Biochemist: What surface does this minibinder cover on its target, a bacterial CR-type domain-containing protein?

Structural biologist: Mostly loops, where exposed hydrophobic side chains sit among polar ones. The structures and binding outcomes here are all predictions, with no measured affinities behind them.

Biochemist: The target sequence is MDWNIIDVKSKIVGQKGEVLTKTVYRCGFCEQTGHMPSRKLAKCPVCLGDGSVTVTPPAVICAYCNGKGSSPINRDITCIVCRGKGIVSIISKDIEMCPTCKGRGRKSGSELSCLTCKGKGVIPSEQGDEND

The 81-residue starting binder is GLSEAEEFTKYMLYKVLDKYLAAFMSKRRAMRELEKVISENPGASGRVIRQVVKTVRKLFPPEDARDLIDALLRAYRRNPQ

The first trial is L17Y, in binder helix 1. What does the leucine touch?

Structural biologist: It only grazes the target's Ile73. With tyrosine, computed binding goes down, and no reliable pose emerges. The larger, polar-tipped ring may not fit here, so we keep the starting design as the template, the best so far on which each trial builds.

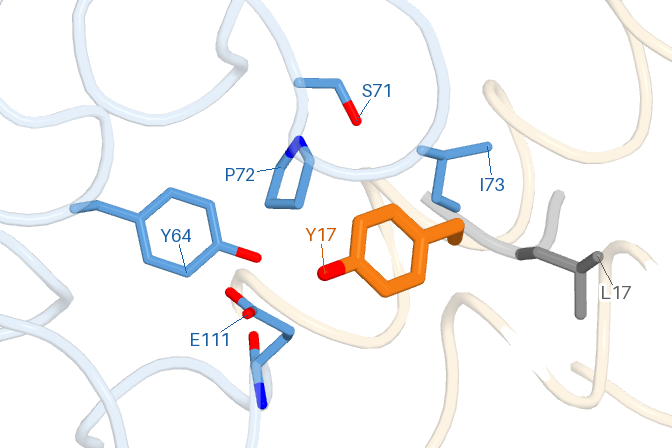
L17Y is laid onto the earlier pose near target Tyr64, Pro72 and Ile73, with the old side chain gray, the new one orange and target residues blue. Dashes in these pictures mark polar contacts in a single prediction; the discussion ignores those that don't recur across predictions.

Biochemist: What about D18S, next along the helix?

Structural biologist: The aspartate hydrogen-bonds to target Ser71 and lies against Ile77. Computed binding goes up sharply, making this the template. Serine keeps the hydrogen bond but leaves Ile77, while binder Phe60 gains contact with target Ile73. A small, neutral hydroxyl probably supplies the bond without the cost of burying a charge among isoleucines.

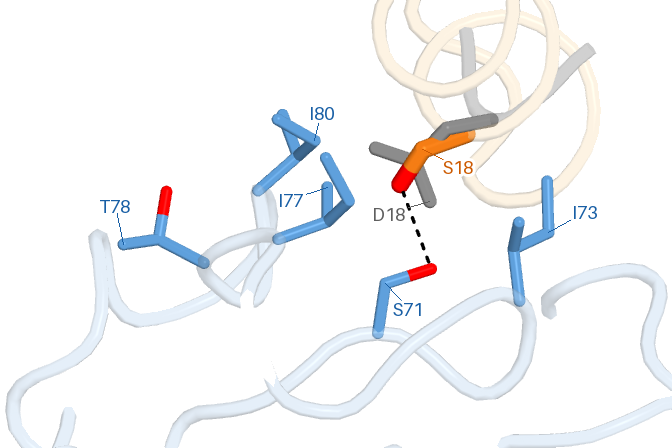
D18S is shown with target Ser71, Ile73, Ile77 and Ile80.

Biochemist: And L21R, also in helix 1?

Structural biologist: The leucine nestles against target Ile73, Glu111 and Leu112, and its backbone hydrogen-bonds to that of Ser113. The substitution sends computed binding far down, so leucine stays. No dependable pose remains. Despite the nearby glutamate, a long, charged side chain seems ill suited to this largely hydrophobic spot.

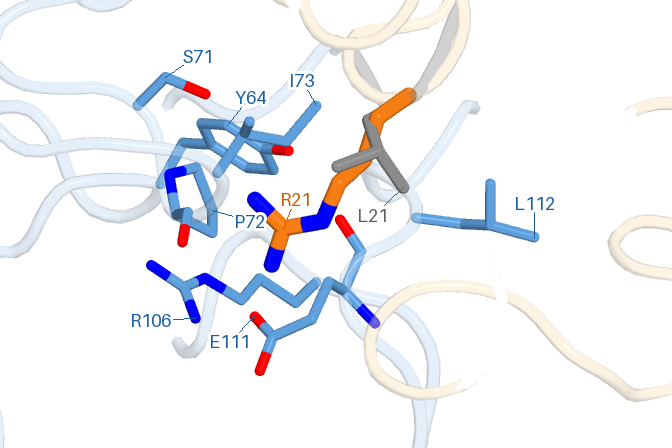
L21R is overlaid on the earlier pose near target Ile73, Arg106, Glu111 and Leu112.

Biochemist: Y14F removes a hydroxyl from helix 1. What happens?

Structural biologist: The tyrosine rests on target Ile73, Asn74 and Ile77. Computed binding holds steady, and the template stands. Phenylalanine touches the same residues, though binder Tyr20 loses contact with target Leu112. The hydroxyl appears dispensable as long as the ring is there.

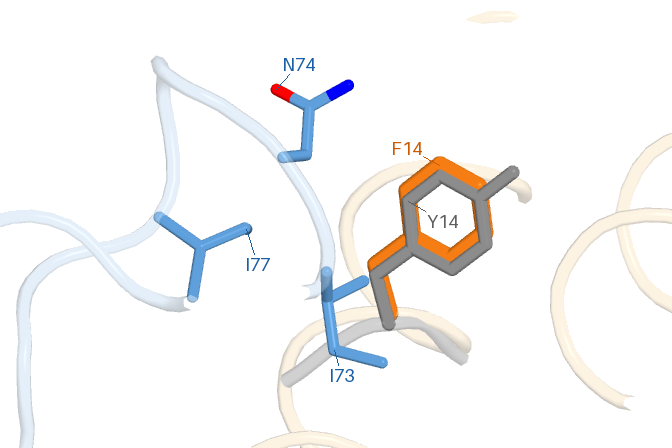
Y14F is shown beside target Ile73, Asn74 and Ile77.

Biochemist: F60Y adds a hydroxyl, in the binder loop after helix 3.

Structural biologist: That phenylalanine leans on target Ile73. Down goes computed binding, by a wide margin, and we keep Phe60. The variant has no trustworthy pose. Its hydroxyl may be forced into nonpolar surroundings without a hydrogen-bond partner.

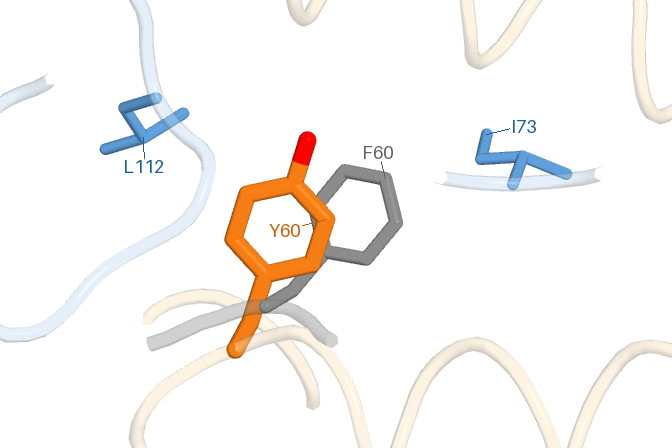
F60Y is superimposed on the earlier pose with target Ile73 and Leu112.

Biochemist: How does L21A fare together with L59F, in helix 3?

Structural biologist: Binder Leu21 has the contacts I described, and Leu59 meets target Ile73 and Glu111. Computed binding is about the same, so neither substitution is kept. Ala21 retains only the backbone bond to target Ser113, Phe59 touches Glu111, and binder Phe60 reaches target Leu112. The rings may compensate for the smaller side chain, but the pair cannot tell us what either change does alone.

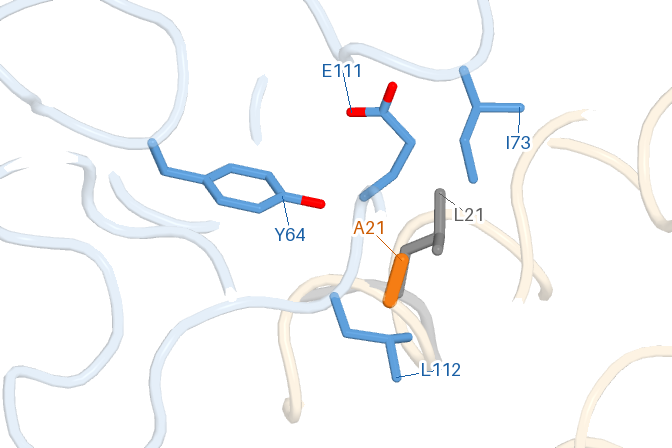
L21A is shown with target Tyr64, Ile73, Glu111 and Leu112.

Biochemist: Suppose L59F comes with Y11M, in helix 1.

Structural biologist: The binder's Tyr11 lies on target Ile77, and its Leu59 on Ile73 and Glu111. Computed binding goes up, and both substitutions enter the template. Met11 extends across target Asn74, Asp76 and Ile77, while Phe59 adds Pro72 to the leucine's partners. Binder Lys15 also meets Ile77, although Ala22 loses a backbone hydrogen bond to target Ser113. A flexible methionine and a broad ring may follow the loop surface better, but neither can take the credit alone.

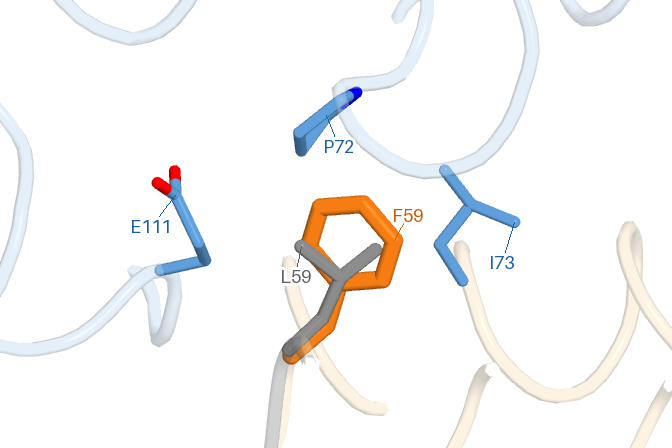
L59F is shown against target Pro72, Ile73 and Glu111.

Biochemist: What does F24W do in the loop after helix 1?

Structural biologist: The phenylalanine covers target Ile80 and Val81. There is no real change in computed binding, so Phe24 stays. Tryptophan keeps Ile80 but loses Val81, and binder Ala22 recovers its bond to target Ser113. The larger ring seems to be accommodated without covering more useful surface.

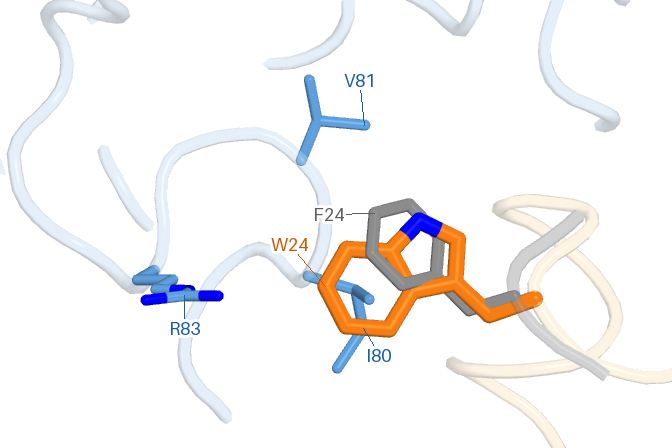
F24W is shown near target Ile80, Val81 and Arg83.

Biochemist: And Y20F, back in helix 1?

Structural biologist: The tyrosine sits against target Leu112. Computed binding stays level, as does the template. Phenylalanine merely brushes Leu112, while binder Leu21 gains target Pro72, and Ala22 gains Tyr64 and the Ser113 bond. These shifts may offset one another, or simply matter little.

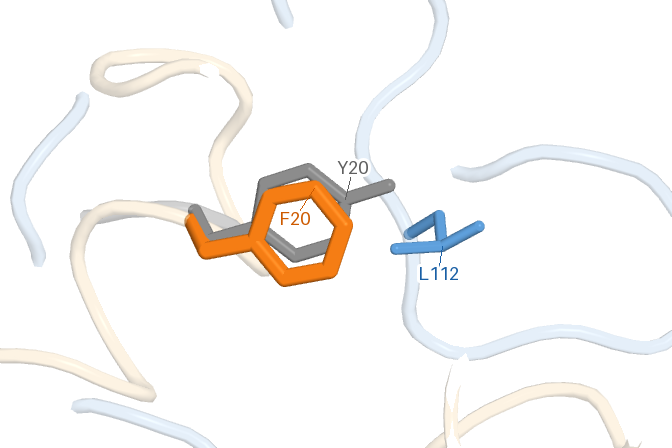
Y20F is shown beside target Leu112.

Biochemist: Its neighbor's substitution is K19W. What does the lysine touch?

Structural biologist: It lies along target Ile80. With tryptophan, computed binding goes up, and this becomes the template. The new ring also rests on Ile80, plausibly giving it broader nonpolar cover than a flexible, charged lysine can. Binder Tyr14 loses target Asn74, Leu21 gains Pro72, and Ala22 regains the Ser113 bond. Those gains also appear with Y20F to no advantage, so the ring is the likelier explanation.

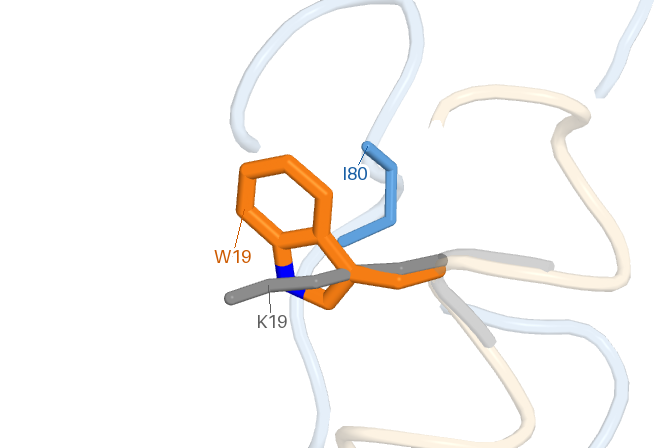
K19W is shown against target Ile80.

Biochemist: What about R47K, in helix 3?

Structural biologist: The arginine has no persistent contact with the target. Computed binding hardly moves, and we keep it. Lysine makes no lasting contact either, as expected for a swap that preserves charge away from the interface.

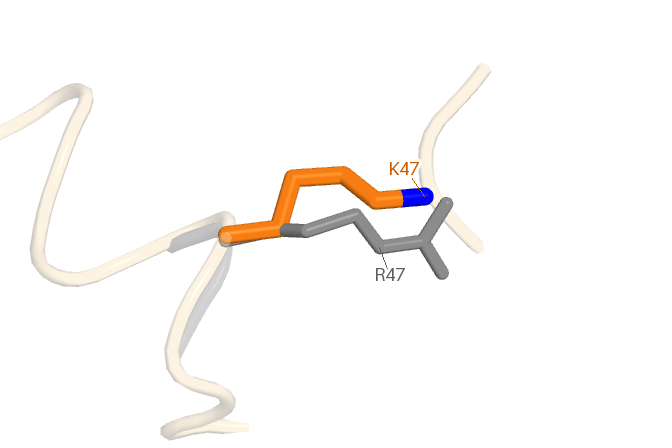
R47K is shown with no target residue close enough to draw.

Biochemist: Take A23G, in the loop after helix 1, with Q51E in helix 3.

Structural biologist: Binder Ala23 skims target Ser113 and Leu115, while Gln51 has no regular partner on the target. The pair leaves computed binding essentially unchanged and is not adopted. Glycine skims the same residues, glutamate finds no partner, and binder Leu21 slips off target Pro72. Neither substituted side chain seems to carry much of the interface.

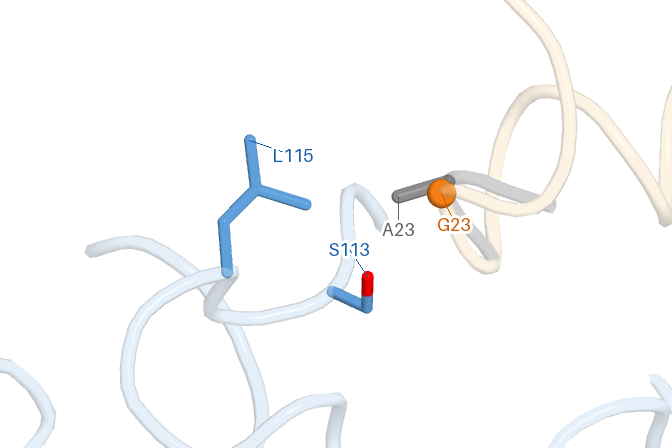
A23G is shown near target Ser113 and Leu115.

Biochemist: And D67E, in helix 4?

Structural biologist: The aspartate makes no sustained target contact. Computed binding is much as before, so the template is too. Glutamate also stays clear of the target, and its extra length probably has nothing to act on.

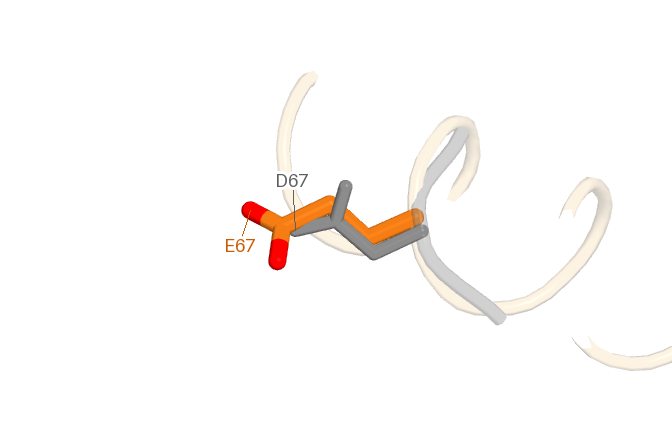
D67E is shown without target residues, since none is near enough to draw.

Biochemist: How does L21Y compare with the template?

Structural biologist: The leucine now fits against target Pro72, Ile73, Glu111 and Leu112, with its backbone bonded to Ser113. Computed binding goes down steeply, and leucine remains. Tyrosine yields no credible pose. Since arginine behaves similarly, while alanine is tolerated alongside L59F, I infer a confined site that rejects large, polar-tipped side chains. Crowding could also disturb the backbone bond.

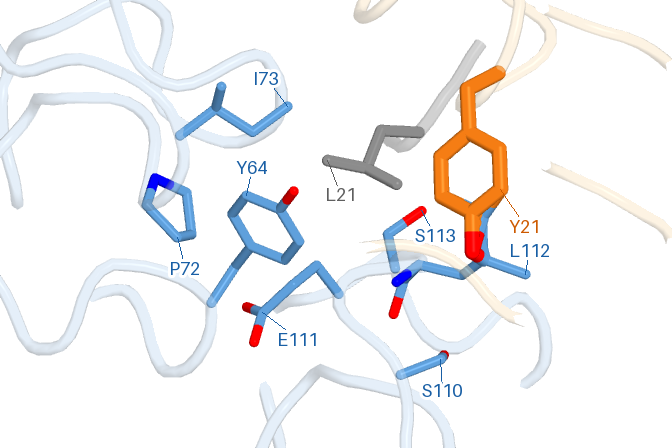
L21Y is shown among target Tyr64, Pro72, Ile73, Glu111, Leu112 and Ser113.

Biochemist: What if Y14L is combined with F59L?

Structural biologist: Binder Tyr14 covers target Ile73 and Ile77, and Phe59 covers Pro72 and Ile73. We see computed binding go far down, so both rings stay. The pose becomes uncertain, perhaps because too much cover around Ile73 disappears at once. Earlier templates hold a pose with Leu59, which casts suspicion on Y14L, but this trial cannot separate them.

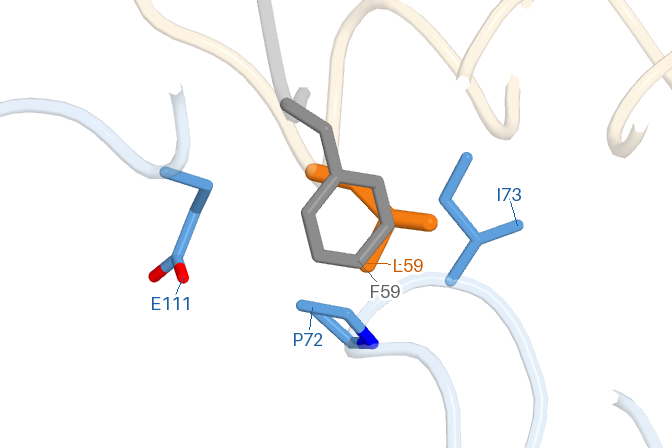
F59L is laid onto the earlier pose beside target Pro72, Ile73 and Glu111.

Biochemist: S18D restores the starting residue in helix 1. What follows?

Structural biologist: The serine hydrogen-bonds to target Ser71. Computed binding goes down heavily, and serine is retained. There is no convincing pose, which fits the idea that a carboxylate is costly here. The starting design does hold a pose with Asp18, so the severity may depend on the surrounding substitutions.

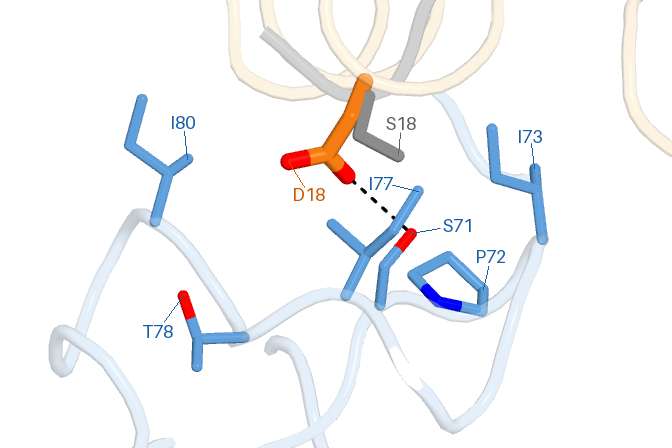
S18D is shown with target Ser71, Ile73, Ile77 and Ile80.

Biochemist: And S18L, a nonpolar residue in the same place?

Structural biologist: Again it replaces the hydroxyl bonded to target Ser71. This takes computed binding a long way down, leaving the template as it is. No pose can be trusted. Leucine cannot make that side-chain bond and may crowd the loop. Taken with aspartate, it suggests a site suited to something small, neutral and polar.

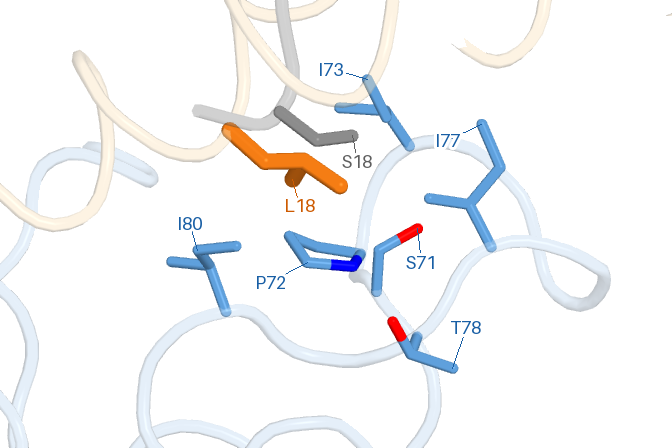
S18L is shown near target Ser71, Ile73, Ile77 and Ile80.

Biochemist: Which design is best overall?

Structural biologist: The one carrying Y11M, D18S, K19W and L59F. Its computed binding is far above the start's, and its interface is predicted with confidence.

Its sequence is GLSEAEEFTKMMLYKVLSWYLAAFMSKRRAMRELEKVISENPGASGRVIRQVVKTVRKFFPPEDARDLIDALLRAYRRNPQ

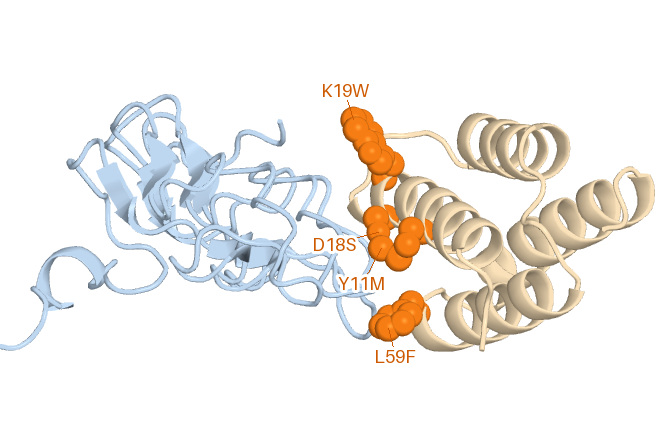
The final complex has the target in pale blue, the binder in pale orange and the side chains that differ from the start as orange spheres.

Biochemist: So what does this target want from a binder?

Structural biologist: The predictions favor nonpolar cover around well-placed hydrogen bonds. Binder position 18 does best with a small, neutral serine bonded to target Ser71. Leu21 fits between target Ile73 and Leu112, and the binder backbone at 21 and 22 bonds to Ser113.

Rings at binder positions 14, 59 and 60 surround target Ile73. Position 14 accepts tyrosine or phenylalanine, whereas 60 prefers phenylalanine. Met11, reaching target Asn74, Asp76 and Ile77, is favored together with Phe59. Target Ile80 suits tryptophan at binder position 19 and either phenylalanine or tryptophan at 24.

The predictions argue against aspartate or leucine at binder position 18, arginine or tyrosine at 21, tyrosine at 17 or 60, and replacing the rings at 14 and 59 together with leucine. Conservative changes away from the interface offer no predicted gain.